Mutational analysis of a minibinder designed against a metallophosphoesterase family protein

The target is a metallophosphoesterase family protein from Acidobacteriota, or possibly one domain of it. Its site is formed mostly by loops and mixes aromatic and aliphatic side chains with acidic residues and arginines.

Target sequence: MKFLVISDIHANFEALRAVLAHAARKRRDAVLFLGDAVGYGASPNQVIERLRSFRTPVFAVRGNHDRVTLDPSQGAFFFNTNARRAAAWSSEVLTAPNRRYLERLEPGPRVVADQVAICHGSPADEDEYLFTEAEAAAAMERAPARVTFFGHSHVPCLFEMSPNRGGVVGVLLRGSRLVMDLDPARTYLINPGSVGQPRDRDPRAAYALYDTESGRLTLYRVPYDVEGARRRILAAGLPAVLGDRLLHGA

Starting binder sequence: MKIKGFDLDYDEKEAIFASDDGLVFITITLDEDKNYIMKADFGPDVDEEEFKEFAKRMLDIFLKFFFK

Backbone model:
């Protein structure tokens, strides 16, 4: 079974469109969406409408920006002023059908198929950031499947644990295309990176393909109209920094 | 301690990390000479060794992922 894995789209339709155009030449059976359809960006309705229009099954979880956009009391404490302004703006402009789509997203973790699970931040806590081996080791105790995809940090990475808990090894995933064959005897936490707001100093949109039959993971970085996404943010009256940082992958 | 708050200001070269209970905040800023400044704000009940480990981990994240 082949999965298209996307996360942290953050209302960036230019980035999502580029990812889907790139992925259109590749066979997939389903989509895994790790949350944060909205927040920061200026295209929340277009992103959600595209997510709703997939002709293949979509397995999804909510992200913290999806939740706060619907109800600020559900986590805005950890948001800065710019993130709160973007969430408020998204809440104002969302159409009723698109708001209902966000309302139907469930928290992770969620088991999908073939020993695969998805979550937003961590299998232990949907809002937790996993950056290092220390956080990943604790999170793996709660992982509901051998291969668990997570997002939230916007940094493509992989954590691997041997069968006897000999330690967790973390790897940053870099480059235009990276192929890895996962070991069936090992446990994994995998971040495909952010479609709409990379934070690893590479502005290109990130996504992954995962083949459960071969165990092959492929990570891609895709150029997109970053300046167009930036101009849309400015035209919406959102804080300029939310557009300017897209240029740098920050 | 888990990381549940994270903010990155590219223009100020600054990251802010918050613990899951909201009682520990670590702010790391890189100055013009590429030196970092760490400020910590934490409650009186926070265990000193646990705080030191958390602060060291946040610095490692800052240096590895976001600046230089």

All structures and changes in binding are computed predictions, not laboratory measurements. Each trial is compared with the parent, the best design up to that point. Residues numbered up to 68 below belong to the binder, and all higher numbers to the target.

Trial 1 combines Ala18Gly, in the second strand, with Ile61Val, in the helix. Ala18 rests on target Phe78, and Ile61 on target Phe131 and Thr132. With these mutations, predicted affinity stays about where it was, and neither is kept. Gly18 has no stable contact and Val61 holds only Phe131, while binder Phe66 gains a backbone hydrogen bond to Arg201 and Lys68 approaches the like-charged Arg174. Gains and losses may cancel.

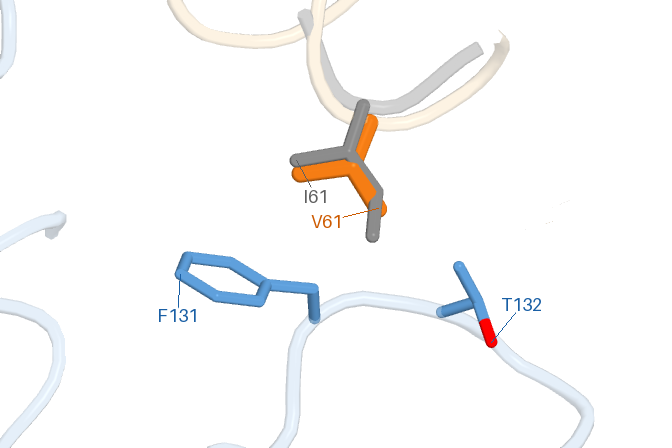
Ile61Val beside target Phe131 and Thr132, with the old side chain gray, the new one orange and target residues blue. Throughout, dashed lines are the polar contacts of just the one model drawn; the discussion ignores those that don't recur across predictions.

Trial 2 makes Lys64Met in the helix, where the lysine only grazes target Leu172. The predicted outcome for engagement of the target is an improvement, and this design becomes the parent. Met64 packs against Leu172, probably because a flexible nonpolar chain suits a leucine better than a charged one does.

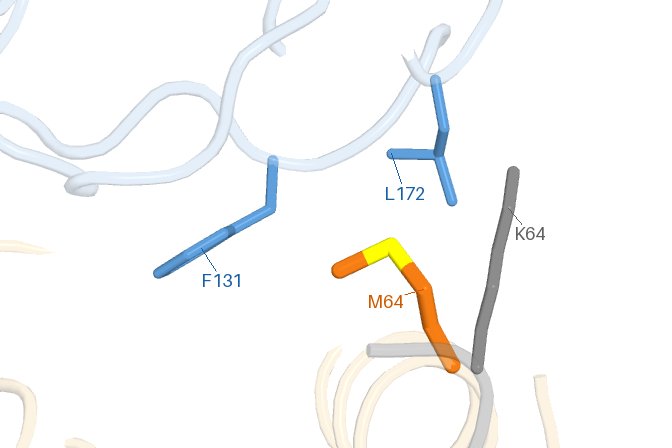
Lys64Met with target Phe131 and Leu172.

Trial 3 pairs Lys2Asn with Arg57Asn. Lys2, in a loop, forms a salt bridge with target Asp125 and lies against Glu128, while Arg57, in the helix, bridges to Glu135. The pair tends to worsen modelled binding and is dropped. Asn2 still meets Glu128 and binder Ile3 gains contact with Phe131, but both salt bridges disappear, which is the likely cost.

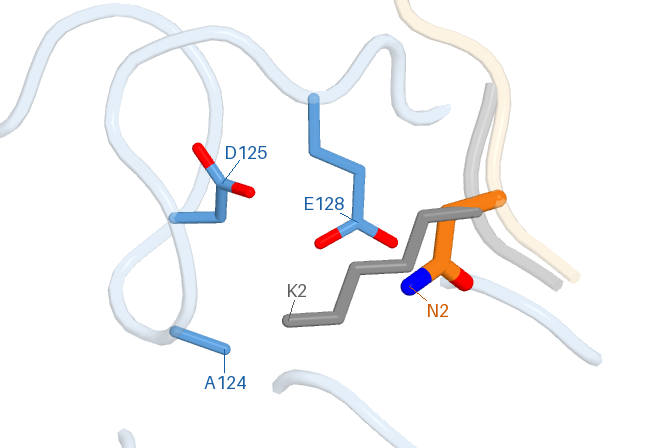
Lys2Asn with target Ala124, Asp125 and Glu128.

Trial 4 joins Phe25Asp, at a third-strand residue resting on target Phe77, with Arg57Val, at the partner of Glu135. With both, predicted affinity falls sharply, and the parent stands. The binder can no longer be placed reliably, so its contacts are unknown. Loss of the aromatic contact, the salt bridge or both could be responsible.

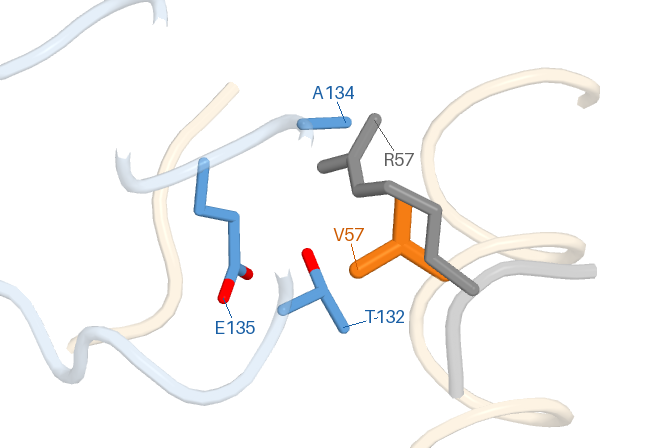
Arg57Val with target Thr132, Ala134 and Glu135.

Trial 5 tests Met64Phe at the helix contact with target Leu172. The computed outcome is a loss of engagement, so methionine stays. Phe64 also lies against Leu172, and the contacts alone do not explain the difference. A rigid ring may fit less well than a flexible chain.

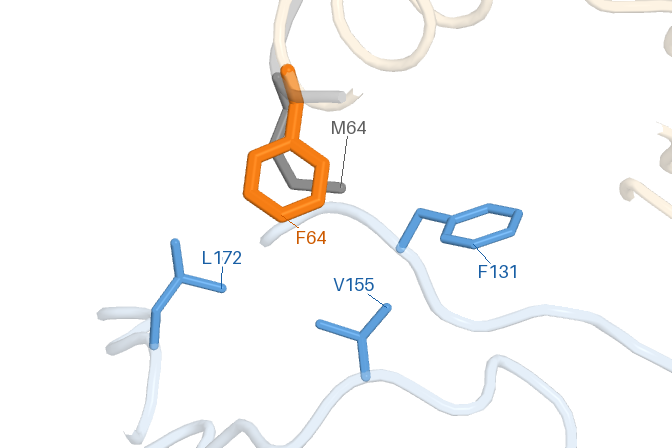
Met64Phe with target Phe131, Val155 and Leu172.

Trial 6 makes Phe66Ile late in the helix, where the parent's ring just brushes target Arg201. The mutation tends to leave predicted binding alone and is not adopted. Ile66 is equally marginal to Arg201, suggesting that the ring adds little.

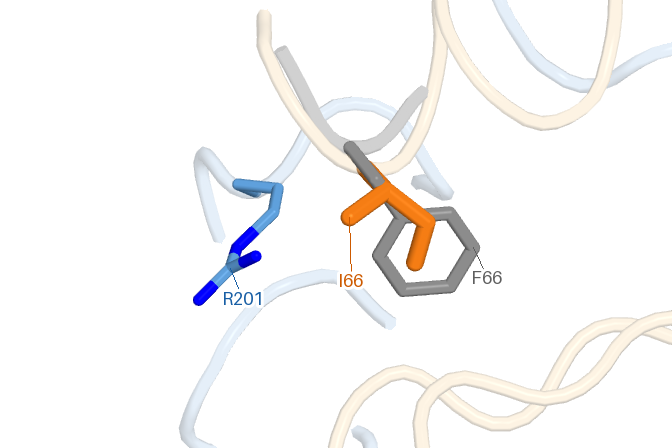
Phe66Ile with target Arg201.

Trial 7 introduces Ala18Val at the strand contact with target Phe78. With valine, modelled affinity holds roughly steady, and the parent is retained. Val18 still meets Phe78, binder Ile3 gains contact with Phe131, and Lys2 loses its bridge to Asp125. Together with trial 1, this suggests some latitude in size at position 18.

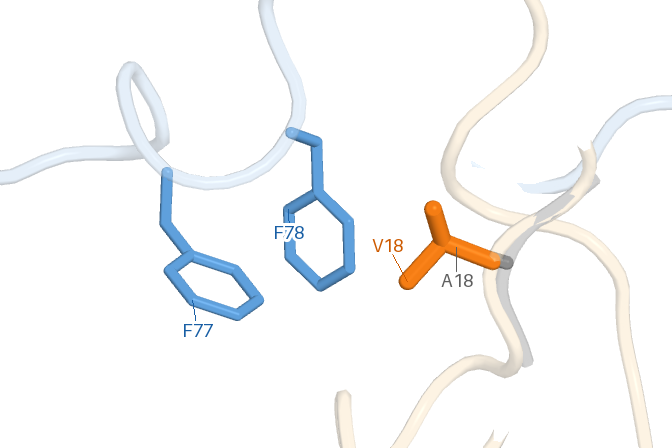
Ala18Val with target Phe77 and Phe78.

Trial 8 places Lys68Asp at the binder's C terminus, which has a backbone hydrogen bond to target Arg174. The predicted outcome is essentially no change, and lysine remains. Asp68 only skims Leu172, Arg174 and Arg201. It forms no salt bridge with either arginine, perhaps because the chain end is mobile.

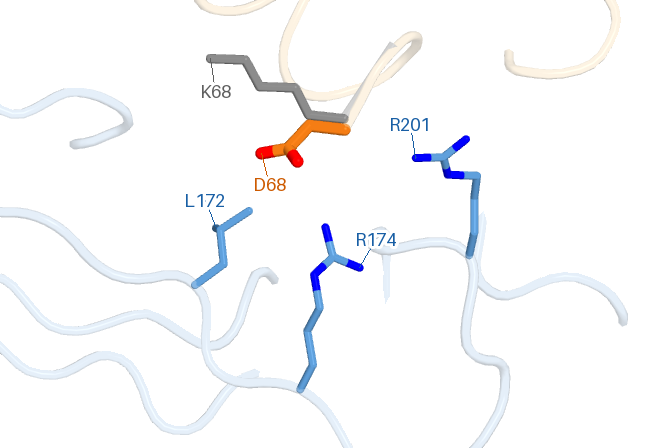
Lys68Asp with target Leu172, Arg174 and Arg201.

Trial 9 combines Lys2Asn with Phe6Leu. Lys2 contacts target Asp125 and Glu128, and Phe6, in the first strand, sits against Tyr129 and Phe131. The combination greatly worsens predicted binding and is discarded. No dependable bound arrangement emerges. Leucine may be a poor substitute for a ring between two aromatics, although its effect is not separated from the lost charge.

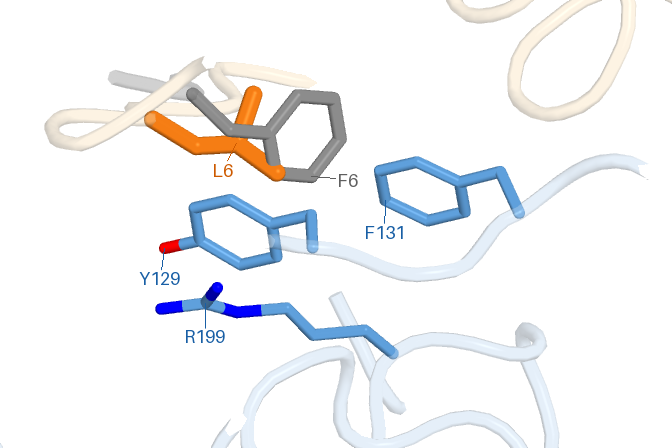
Phe6Leu with target Tyr129, Phe131 and Arg199.

Trial 10 makes Met64Ser, again opposite target Leu172. With serine, computed affinity falls, and methionine is kept. Ser64 has no lasting target contact, presumably because it is too short and polar to cover the leucine.

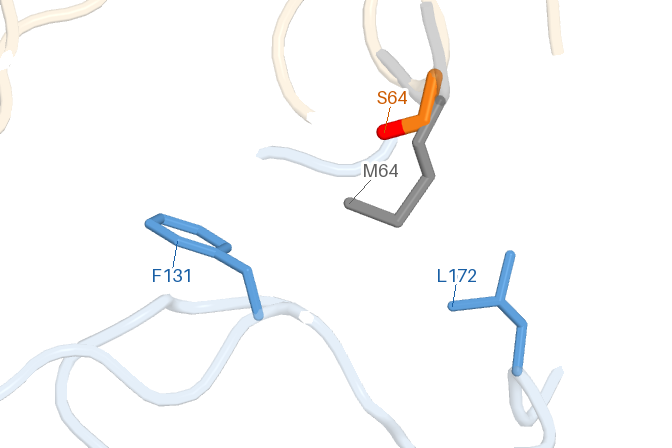
Met64Ser with target Phe131 and Leu172.

Trial 11 pairs Tyr10His with Ile61Met. Tyr10, in a loop, hydrogen bonds to the backbone of target Arg199 and leans on Arg201 and Ala250, while Ile61 covers Phe131 and Thr132. The predicted outcome is a large loss of engagement, and both are rejected. The complex is too uncertain for contacts to be assigned. Histidine may fall short of the hydrogen bond, or methionine may fit poorly where a branched residue sat.

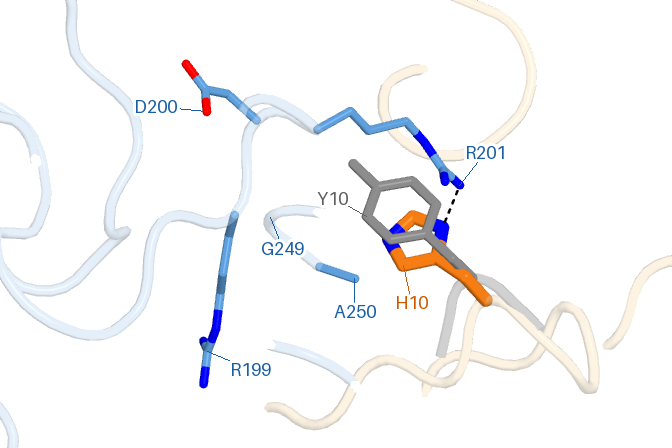
Tyr10His with target Arg199, Asp200, Arg201, Gly249 and Ala250.

Trial 12 combines Leu8Gln, at a first-strand residue that grazes target Arg199, with Lys68Phe, at the terminus bonded to Arg174. These tend to leave modelled binding alone and are not carried forward. Gln8 lightly touches Arg199 and Ala250, and Phe68 settles on Asp200 and Arg201. Binder Lys4 also gains contact with Glu128, and Tyr10 with His248. The added packing may merely offset the lost hydrogen bond.

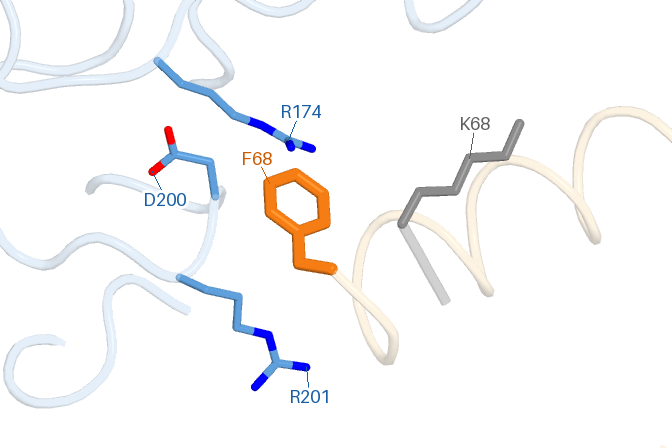
Lys68Phe with target Arg174, Asp200 and Arg201.

Trial 13 alters neighbors in the first strand with Gly5Phe and Phe6Val. Gly5 is just within reach of target Phe78 and Tyr129, and Phe6 lies against Tyr129 and Phe131. With this pair, predicted affinity drops steeply, and the parent is unchanged. No reliable placement is found. A ring at position 5 might crowd the interface, and valine might leave the target aromatics uncovered.

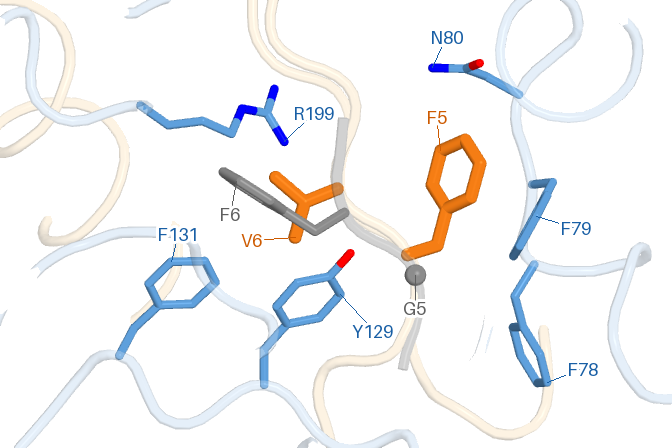
Gly5Phe and Phe6Val with target Phe78, Phe79, Asn80, Tyr129, Phe131 and Arg199.

Trial 14 makes Ala15Ile in the second strand, where alanine has no consistent target contact. The computed outcome is improved engagement, and the design becomes the parent, carrying Ile15 and Met64. Ile15 has no consistent contact either, so the interface does not explain the gain. Isoleucine favors strands and may stabilize the binder's own fold.

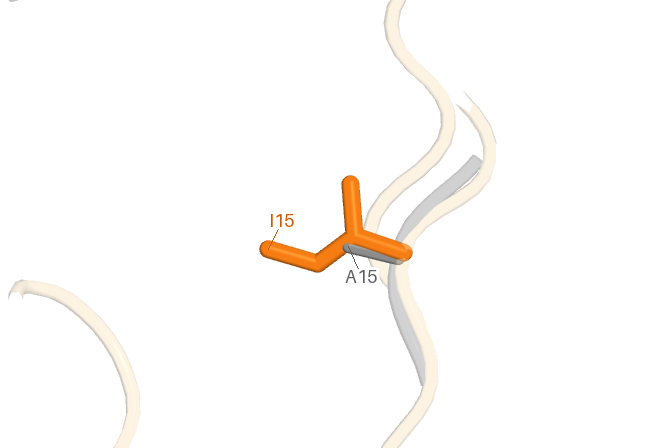
Ala15Ile, with no target residue near enough to be drawn.

Trial 15 tests Arg57Asn alone, at the salt bridge to target Glu135. The mutation severely worsens predicted binding, and arginine is retained. The binder has no well-defined position on the target. A short, neutral side chain cannot replace the charge pair, which probably also contributed to the losses in trials 3 and 4.

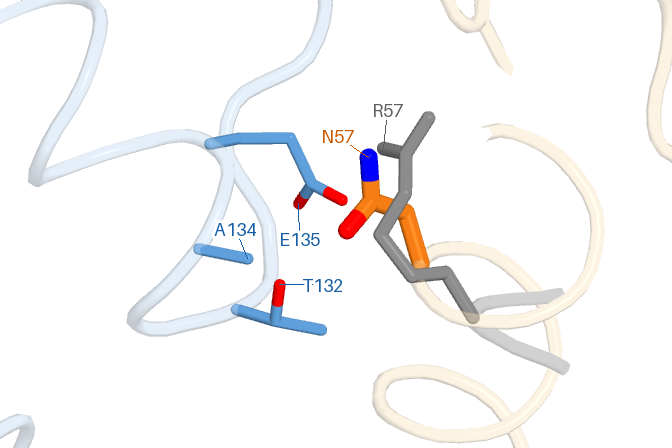
Arg57Asn laid onto the parent's pose, with target Thr132, Ala134 and Glu135.

Trial 16 combines Gly5Asn, at the fringe of target Phe78 and Tyr129, with Arg57Lys, opposite Glu135. With these, modelled affinity falls far below the parent's, and neither is kept. The bound geometry is unresolved. Lysine preserves the charge but may lack arginine's reach and hydrogen bonding, or position 5 may have no room for a side chain.

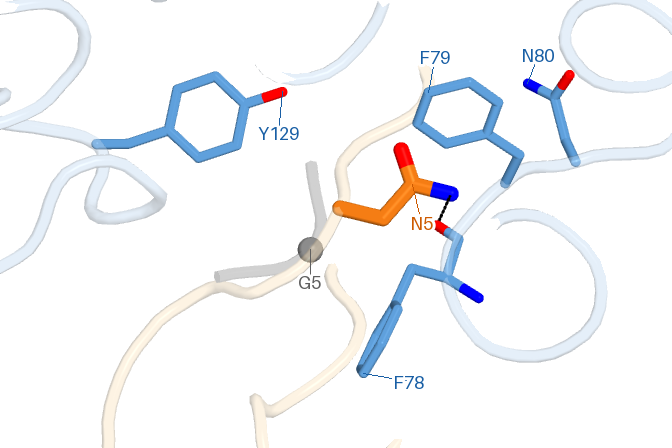
Gly5Asn with target Phe78, Phe79, Asn80 and Tyr129.

Trial 17 introduces Ile61Asn where the helix meets target Phe131 and Thr132. The predicted outcome is a large loss, and the parent stands. No trustworthy complex results. A polar amide is probably a poor partner for the Phe131 ring.

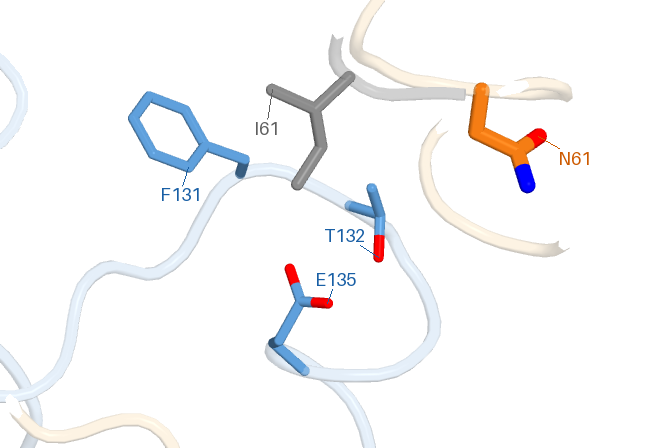
Ile61Asn laid onto the parent's pose, with target Phe131, Thr132 and Glu135.

Trial 18 pairs Gly43Lys, at a loop position without stable target contact, with Ile61Val, against Phe131 and Thr132. Together they tend to improve predicted binding, and both are kept. Lys43 gains no stable contact and Val61 retains only Phe131, while binder Lys4 now packs against Glu128 and Leu8 against Arg199. The binder may seat itself a little differently, but neither mutation can be credited alone, and Ile61Val gave no net gain alongside Ala18Gly.

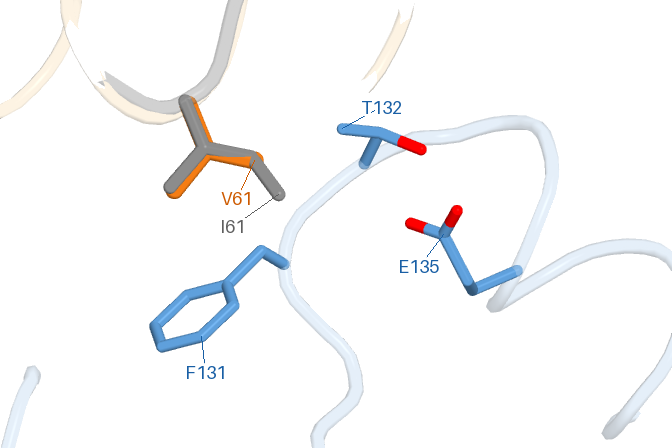
Ile61Val with target Phe131, Thr132 and Glu135.

The best design overall comes from trial 18. It carries Ala15Ile, Gly43Lys, Ile61Val and Lys64Met, and is predicted to bind far better than the starting design, with a confidently modelled interface.

Final binder sequence: MKIKGFDLDYDEKEIIFASDDGLVFITITLDEDKNYIMKADFKPDVDEEEFKEFAKRMLDVFLMFFFK

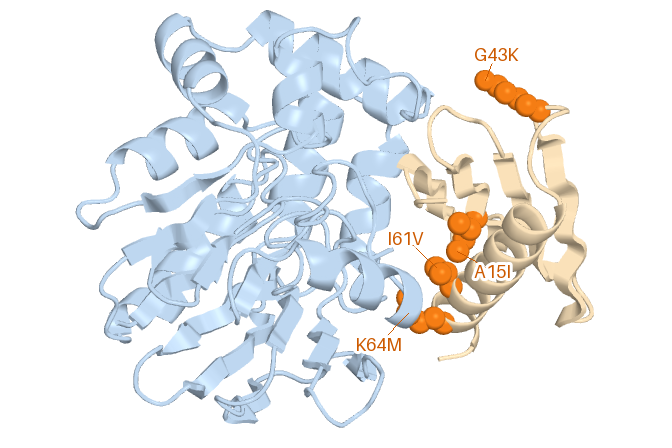
The final complex, with the target pale blue, the binder pale orange and side chains that differ from the start as orange spheres.

The predictions favor a binder that covers the target's nonpolar residues with closely fitting hydrophobic side chains. Binder Phe6, Val61 and Phe65 gather around target Phe131, Ala18 and Phe25 meet Phe78 and Phe77, and Ile3 both packs against Tyr129 and pairs with its backbone. Position 61 suits valine or isoleucine, and at position 64 methionine is preferred to lysine, serine or phenylalanine against Leu172.

Around this patch, the favored design offers basic residues to the target's acids, most clearly Arg57 to Glu135, along with Lys2 and Lys4 to Asp125. Hydrogen bonds link binder Asp7 to Asn80, and Leu8 and Tyr10 to Arg199. Isoleucine is favored at position 15, away from the interface, while positions 18, 66 and 68 appear tolerant of the substitutions tried. The predictions argue against asparagine at position 57 or 61. They also suggest caution in replacing Gly5, Phe6, Tyr10 or Phe25, although each of these was changed only together with another residue.